Antibody substitutions against ribosomal protein S24e

This site on 30S ribosomal protein S24e, from a Euryarchaeota archaeon, posed a problem of mixed chemistry. An antibody Fv had to cover a hydrophobic proline-leucine-leucine loop while also accommodating strands rich in charged side chains and a helical stretch with both polar and nonpolar residues.

Target sequence: MEILERKDNPLLNRVEIKFVWNHPGEGTPTRKDMVIAAAKSEPNADKNLTYIKDVRTVFGKGRTEGYALIYADKASASIEPDYVSDRHKGLFGEPNEGDGE

Starting Fv: VH: QVQLVQSGGEVKKPGASVKVSCKASGYNIGDHVMSWVRQAPGQGLEWMGWILQNHGLTKYAQKVQGRVSMTIDTHTSTANMELRSLRSDDTAVYYCAKDLLDLELRGGYYGEAVWGQGTTVTVSS VL: DVVMTQSPLSLPVTLGQPASISCRSSQSLQDLGGNTKLSWFQQRPGQSPRRLIYKASNRASGVPDRFSGSGSGTDFTLKISRVEAEDVGVYYCMQYSDLPVTFGGGTKVEIK

Modelled complex:
Amino acid sequence: MEILERKDNPLLNRVEIKFVWNHPGEGTPTRKDMVIAAAKSEPNADKNLTYIKDVRTVFGKGRTEGYALIYADKASASIEPDYVSDRHKGLFGEPNEGDGE
Amino acid sequence: QVQLVQSGGEVKKPGASVKVSCKASGYNIGDHVMSWVRQAPGQGLEWMGWILQNHGLTKYAQKVQGRVSMTIDTHTSTANMELRSLRSDDTAVYYCAKDLLDLELRGGYYGEAVWGQGTTVTVSS
Amino acid sequence: DVVMTQSPLSLPVTLGQPASISCRSSQSLQDLGGNTKLSWFQQRPGQSPRRLIYKASNRASGVPDRFSGSGSGTDFTLKISRVEAEDVGVYYCMQYSDLPVTFGGGTKVEIK
Repeated sequence: MEILERKDNPLLNRVEIKFVWNHPGEGTPTRKDMVIAAAKSEPNADKNLTYIKDVRTVFGKGRTEGYALIYADKASASIEPDYVSDRHKGLFGEPNEGDGE
Repeated sequence: QVQLVQSGGEVKKPGASVKVSCKASGYNIGDHVMSWVRQAPGQGLEWMGWILQNHGLTKYAQKVQGRVSMTIDTHTSTANMELRSLRSDDTAVYYCAKDLLDLELRGGYYGEAVWGQGTTVTVSS
Repeated sequence: DVVMTQSPLSLPVTLGQPASISCRSSQSLQDLGGNTKLSWFQQRPGQSPRRLIYKASNRASGVPDRFSGSGSGTDFTLKISRVEAEDVGVYYCMQYSDLPVTFGGGTKVEIK
């Protein structure tokens, strides 16, 4: 994953990231792959507070572009619409009571 | 029908505190962003902050940080804004405003923007 | 702070004629997802503000179609295609792309 652009959003307590993933001769990265990579690009980011949006694969080039949101905490992440949060449920196993993520 | 009804006008001395109340009806007050905006006499609009009660989120403008508290009581459907250590330049009409920012929220819909009628706060020695 | 600059400050208009109000921001209001974080408000004399436009170009519910918003990046325009007597008041743009939320200085529309 390569970061094209990064913007802090202090109003919503999140980092906004535009990225590209080059995968020539390989399959398109999964949402899980992109969440892990986006979270890894930011200090102290939590992969369970990271959301991938607007994914587009450039046909025939092995290139996937996307937009990621990395929230500072659970309260801030709770503003994500249900359709976004639902796509990210279960990426890292079944939900657990007391899971510290 | 969504309505925001604010408490009556107040006259305060410098150094005092004021609490402006905003009673909401027609929607669930804790599920929508409530903003506070003030307008000094003959001046434009100045944003003070917002609260999203059911998400546990609050943001204040840096200019009033440390002097302002915004709360919501979901039982009474009432938003409160308290401004402490008042100065003469805090003289303004204070508005509460529902869904001033068009955020996509969990649960799907941010709703129509609605403003209260305003509360005049005068700070004079 | 993001500075919002409106022009003109005062706009005398003849009934039935168009009006155009400019708003310029000191930085781009577009987020990385392509959404423009700009709204327009109308404040009639003695009244609370009312939202006309959100996301630069979307009319709020109940706002007449004579109101339209356009622009992107840092330059935005509110147009009234045919001014009516009820359109008298002060118009404000507002950005919510950065903390704090900031308003333009206002444009006073009057019937001449």

All structures and outcomes were computed rather than measured, with each substitution judged by how a model rated the predicted interface. Numbering is sequential along each chain and follows no antibody scheme; antibody residues are marked heavy or light.

At the start, heavy Trp47, Trp50 and Leu101 and light Leu99 and Val101 surrounded target Leu11. CDR-H2 and CDR-H3 reached the helix around target Ser78, and CDR-L1 lay against the strands. Each mutant was built on the running best and compared with it.

Mutant 1. Light Leu32Ile was predicted to be neutral and was not kept. In CDR-L1, leucine lay against target Glu5, Arg6, Lys7, Glu16, Ile17 and Tyr67. Isoleucine gave up Arg6 and Lys7 but reached Lys18, apparently an even trade between side chains of equal size.

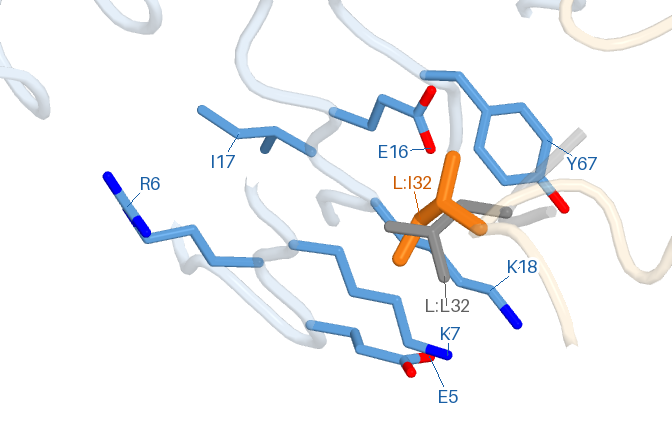
Light Leu32Ile, with the old side chain gray, the new one orange, and target residues including Glu5, Glu16 and Tyr67 blue. Dashes in these pictures mark polar contacts in a single prediction; the description keeps to bonds found in a majority of the models.

Mutant 2. Heavy His55Lys/Arg106Lys scored far below the running best. Both original residues, in CDR-H2 and CDR-H3 respectively, had hydrogen-bonded to target Ser78, and heavy Arg106 also shared a backbone hydrogen bond with target Ile79. Lysine may not have reproduced the geometry of either side chain, but the mutant could not be placed reliably, leaving the cause open.

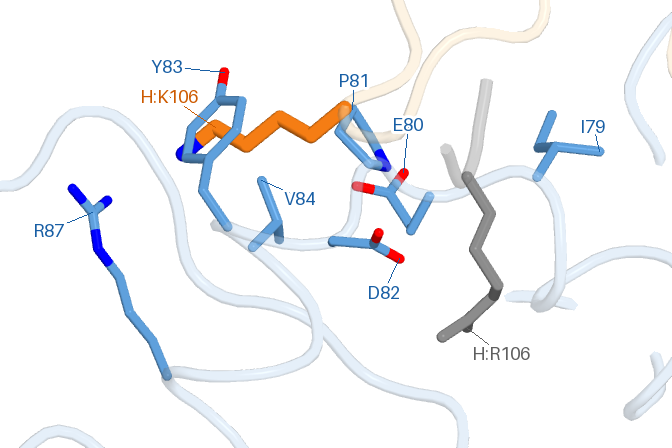
Heavy Arg106Lys, superimposed on the earlier pose, near target Ile79, Pro81 and Asp82.

Mutant 3. Heavy Leu105Met/Arg106Asn gave a predicted gain and became the running best. In CDR-H3, methionine preserved leucine's contact with target Ile79. Asparagine exchanged arginine's partners, target Ser78 and Ile79, for Pro81 and Asp82, hydrogen-bonding to both the backbone and side chain of Asp82. A short amide plausibly suited that spot, although neither substitution was tested alone.

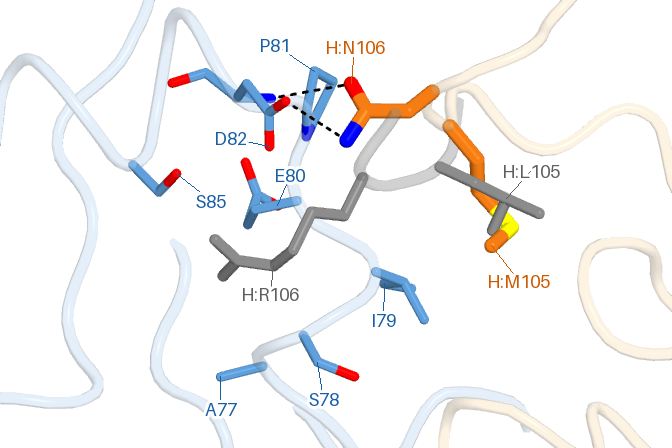
Heavy Leu105Met/Arg106Asn with target Ser78, Ile79, Pro81 and Asp82.

Mutant 4. Light Asp98Leu was predicted to be strongly deleterious. This CDR-L3 aspartate had only grazed target Pro10 and Leu11, and the mutant's placement was uncertain. Such slight contacts did not explain the loss.

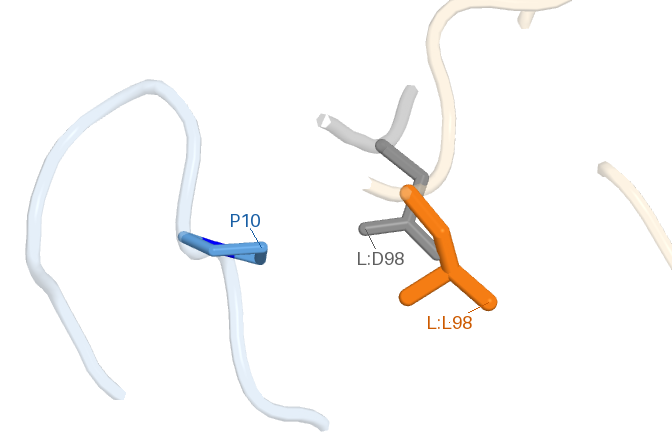
Light Asp98Leu beside target Pro10.

Mutant 5. Heavy Lys59Arg/light Val101Ile produced a large predicted loss. The CDR-H2 lysine had hydrogen-bonded to target Asn13 and the Pro10 backbone, whereas arginine merely brushed that region. In CDR-L3, isoleucine retained valine's contact with target Leu11, and elsewhere the light Gly33 backbone gained a hydrogen bond to target Tyr67. Losing the lysine's bonds was a plausible cause, though the extra bulk of isoleucine may have contributed.

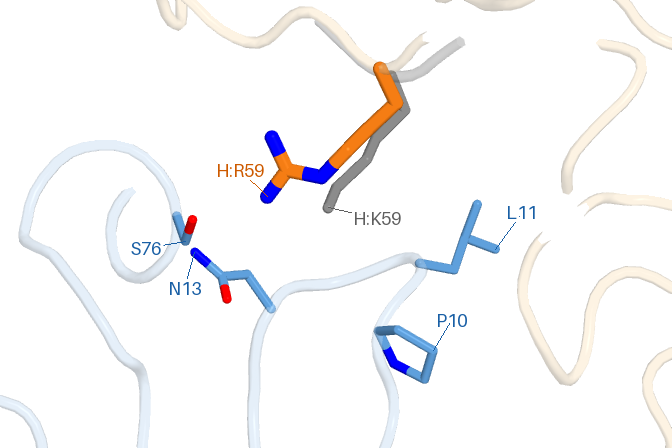
Heavy Lys59Arg with target Pro10, Leu11, Asn13 and Ser76.

Mutant 6. Heavy Leu101Trp scored far below the running best. The CDR-H3 leucine touched target Leu11 only lightly by this stage, and tryptophan found no lasting contact. Heavy His55 gained contact with target Ile79 and the light Leu32 backbone bonded to target Tyr67, but heavy Asn106 lost its hydrogen bond to the target Asp82 backbone. The bulky ring may have displaced CDR-H3.

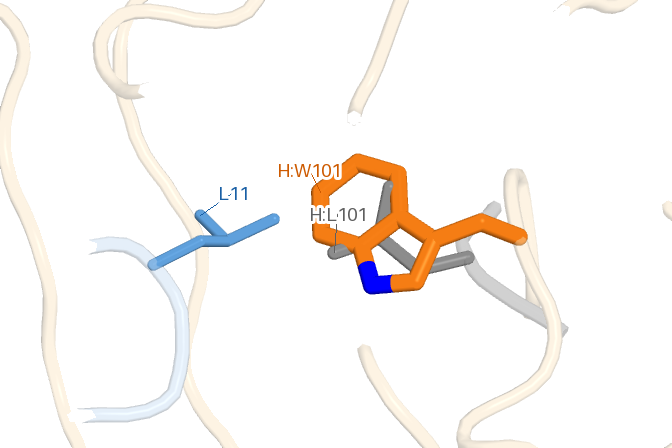
Heavy Leu101Trp near target Leu11.

Mutant 7. Heavy Glu104Ala/light Leu99Asp was predicted to be strongly deleterious. In CDR-H3, alanine rested on target Pro81, which glutamate had only skimmed. In CDR-L3, aspartate stayed where leucine had been, against target Pro10 and Leu11, probably a costly place to bury a charge. Heavy Lys59 gained contact with target Leu11 as heavy Trp50 lost it, and heavy Asn106 let go of target Pro81 and the Asp82 backbone. The two substitutions' effects could not be separated.

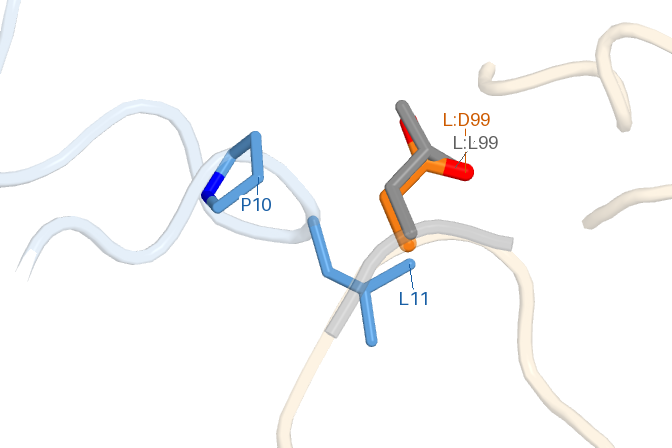
Light Leu99Asp with target Pro10 and Leu11.

Mutant 8. Heavy Asn106Ser/light Val101Leu brought a large predicted loss. Serine, perhaps too short, kept none of asparagine's contacts with target Pro81 and Asp82. Heavy Met105 also left target Ile79, which heavy His55 now touched. The new leucine still met target Leu11, but its size could have mattered too, since both mutants that enlarged light Val101 fared poorly.

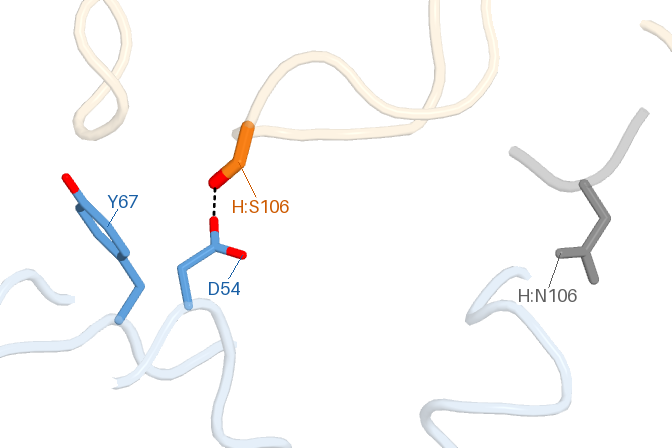
Heavy Asn106Ser, with the earlier antibody superimposed on the new pose, and target Asp54 and Tyr67.

Mutant 9. Heavy Tyr109Asn was predicted to be beneficial and was carried forward. Neither residue at this CDR-H3 position made sustained contact with the target, so contacts did not explain the gain. An indirect effect on loop shape was possible.

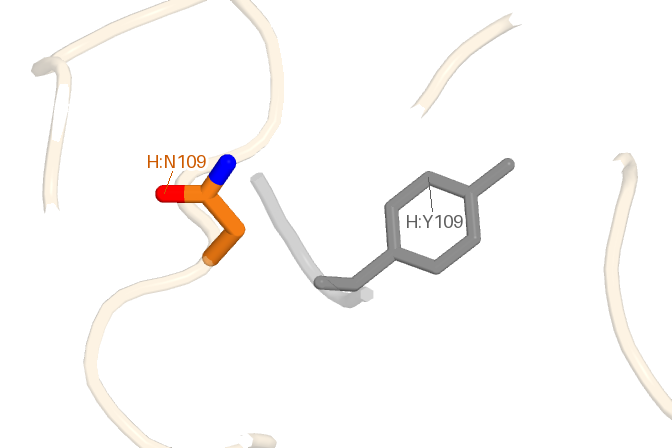
Heavy Tyr109Asn, with the earlier antibody superimposed on the new pose and no target residue near enough to draw.

Mutant 10. Light Ser28Pro scored about level with the running best and was set aside. Both residues only brushed target Lys7, consistent with a peripheral CDR-L1 position. Light Asp31 came near the likewise negative target Glu16, without an evident net cost.

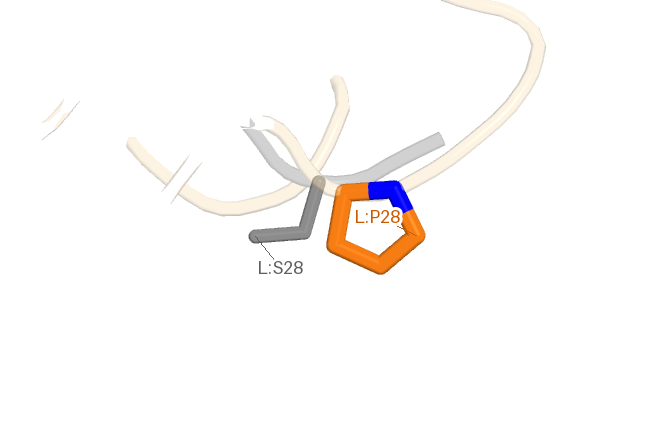
Light Ser28Pro, with no target residue near enough to draw.

Mutant 11. Light Leu32Gln was predicted to be neutral, leaving leucine in place. Glutamine lost target Arg6 but kept the other contacts, which now included Lys18. Because this patch mixed charged groups with nonpolar surface, an uncharged polar side chain could apparently serve as well as an aliphatic one.

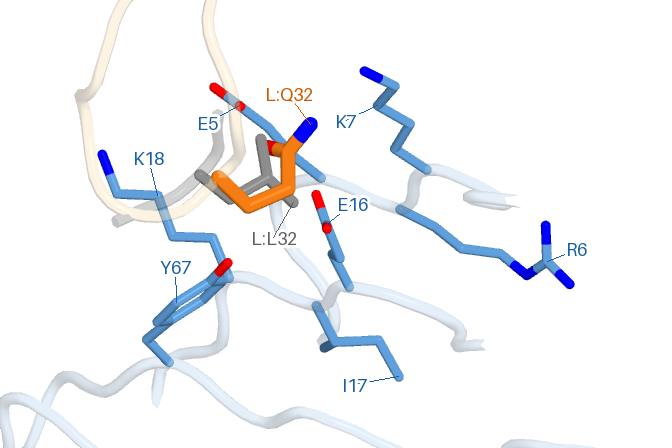
Light Leu32Gln with target Glu5, Lys7, Glu16, Lys18 and Tyr67.

Mutant 12. Heavy Asn106Gln/light Leu32Lys scored far below the running best. No dependable arrangement of the complex emerged. Glutamine's extra length may have spoiled asparagine's hydrogen bonds to target Asp82, or lysine may have suited leucine's patch poorly, since it held target Lys7 and Lys18 as well as glutamates. Neither explanation was isolated.

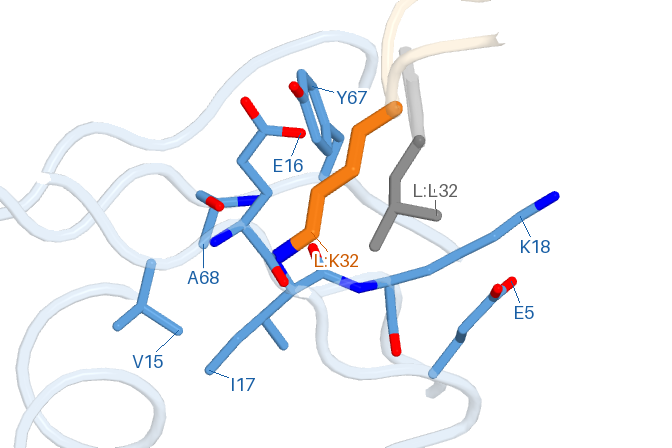
Light Leu32Lys, superimposed on the earlier pose, near target Glu5, Glu16, Lys18 and Tyr67.

Mutant 13. Light Leu32Phe scored above the running best and replaced it. Phenylalanine dropped leucine's contacts with target Arg6 and Lys7 while retaining Glu5, Glu16, Ile17, Lys18 and Tyr67. With isoleucine and glutamine both neutral, the gain suggested that a broad, flat ring fitted the strand surface better, even with fewer partners.

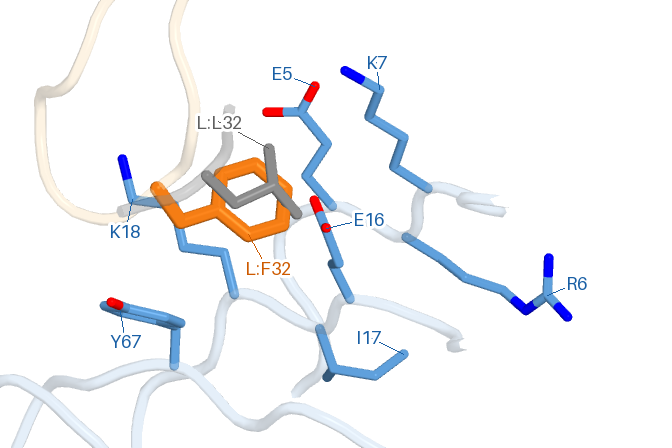
Light Leu32Phe with target Glu5, Glu16, Ile17, Lys18 and Tyr67.

Mutant 14. Heavy Leu103Arg led to a large predicted loss. This CDR-H3 leucine had rested against target Leu12. A long, charged side chain was probably a poor partner for that hydrocarbon, although the mutant's structure was too uncertain to show its contacts.

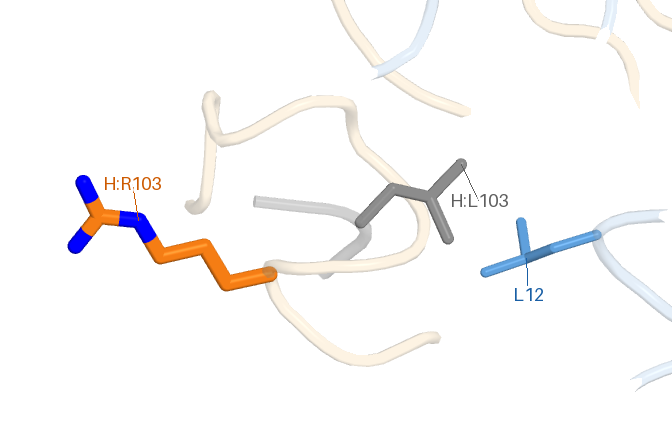
Heavy Leu103Arg beside target Leu12.

Mutant 15. Heavy Leu52Ile made no appreciable predicted difference and was not retained. Both isomers lay at the edge of contact with target Ile79, and heavy His55 gained contact with that residue. This marginal CDR-H2 position seemed to tolerate altered branching.

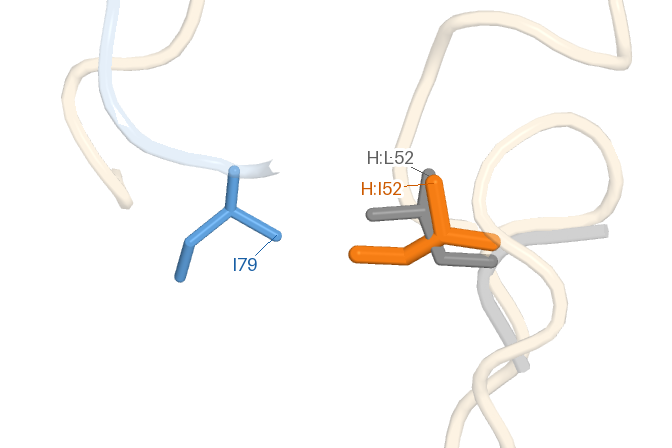
Heavy Leu52Ile near target Ile79.

Mutant 16. Heavy Leu57Phe was predicted to be strongly deleterious. In CDR-H2, leucine had sat against target Ala75 and Ser76. Phenylalanine kept Ser76, left Ala75 and reached Leu12, Asn13 and Ile79. Wider contact did not help, perhaps because the ring crowded the space between the target's loop and helix.

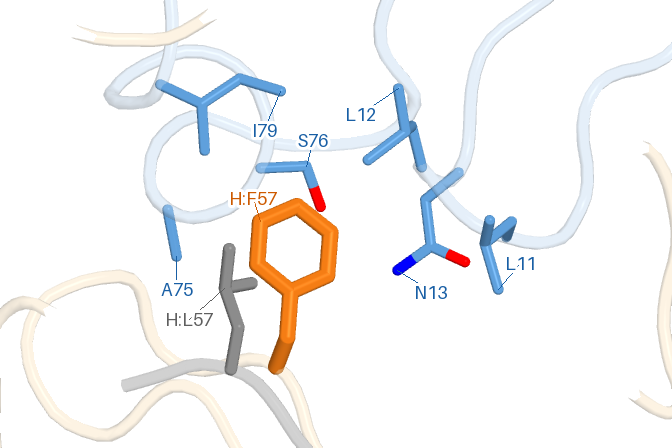
Heavy Leu57Phe with target Leu12, Asn13, Ala75, Ser76 and Ile79.

Mutant 17. Heavy His55Lys/light Ser97Pro gave a large predicted loss. Lysine stayed against target Ser78 but hydrogen-bonded to its backbone, whereas histidine had engaged its side chain. In CDR-L3, serine's faint contacts with target Lys7 and Asn9 gave way to faint ones with Asn9 and Leu11. Either the altered bond or proline's constraint on the loop could have been responsible.

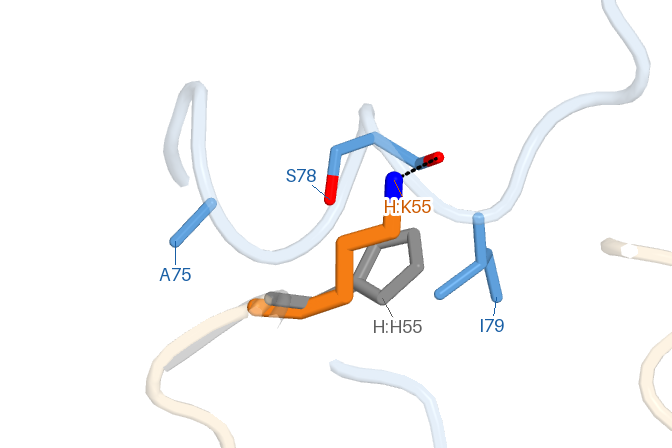
Heavy His55Lys with target Ala75, Ser78 and Ile79.

Mutant 18. Light Ser97Leu scored far below the running best. Both side chains only skirted target Lys7 and Asn9, so contacts offered no explanation. CDR-L3 may have needed a small polar residue here, which would also fit the proline mutant.

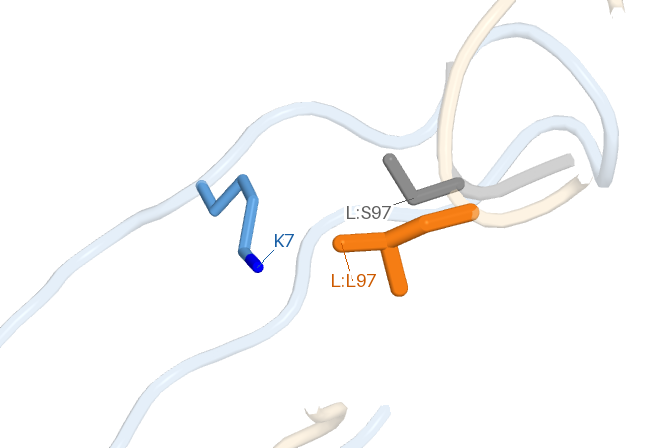
Light Ser97Leu near target Lys7.

The overall best was mutant 13, carrying heavy Leu105Met/Arg106Asn/Tyr109Asn and light Leu32Phe. It scored far above the starting Fv, and its interface was predicted with confidence.

Final Fv: VH: QVQLVQSGGEVKKPGASVKVSCKASGYNIGDHVMSWVRQAPGQGLEWMGWILQNHGLTKYAQKVQGRVSMTIDTHTSTANMELRSLRSDDTAVYYCAKDLLDLEMNGGNYGEAVWGQGTTVTVSS VL: DVVMTQSPLSLPVTLGQPASISCRSSQSLQDFGGNTKLSWFQQRPGQSPRRLIYKASNRASGVPDRFSGSGSGTDFTLKISRVEAEDVGVYYCMQYSDLPVTFGGGTKVEIK

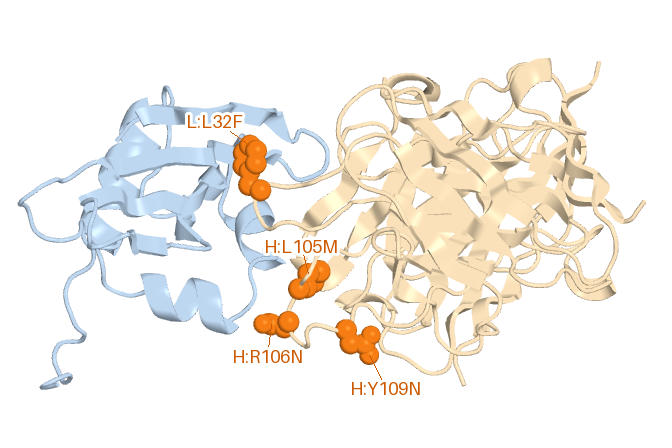
The whole final complex, with the target pale blue, the antibody pale orange and the substituted side chains as orange spheres.

The predictions favored a hydrophobic enclosure for target Pro10, Leu11 and Leu12, built from heavy Trp47, Trp50, Leu101 and Leu103 and light Leu99 and Val101, with heavy Lys59 hydrogen-bonding at its rim. Along the helical stretch, they favored medium-sized nonpolar side chains at heavy 57 and 105, alongside hydrogen bonds from heavy His55 to target Ser78 and from heavy Asn106 to target Asp82. The evidence for these polar residues came only from paired substitutions. On the strands, an aromatic ring at light 32 did best, and away from direct contact, asparagine was preferred to tyrosine at heavy 109. The predictions argued against new charges facing the target's leucines, larger aromatic residues at heavy 57 or 101, and leucine in place of light Ser97 or Asp98, however slight their contacts appeared.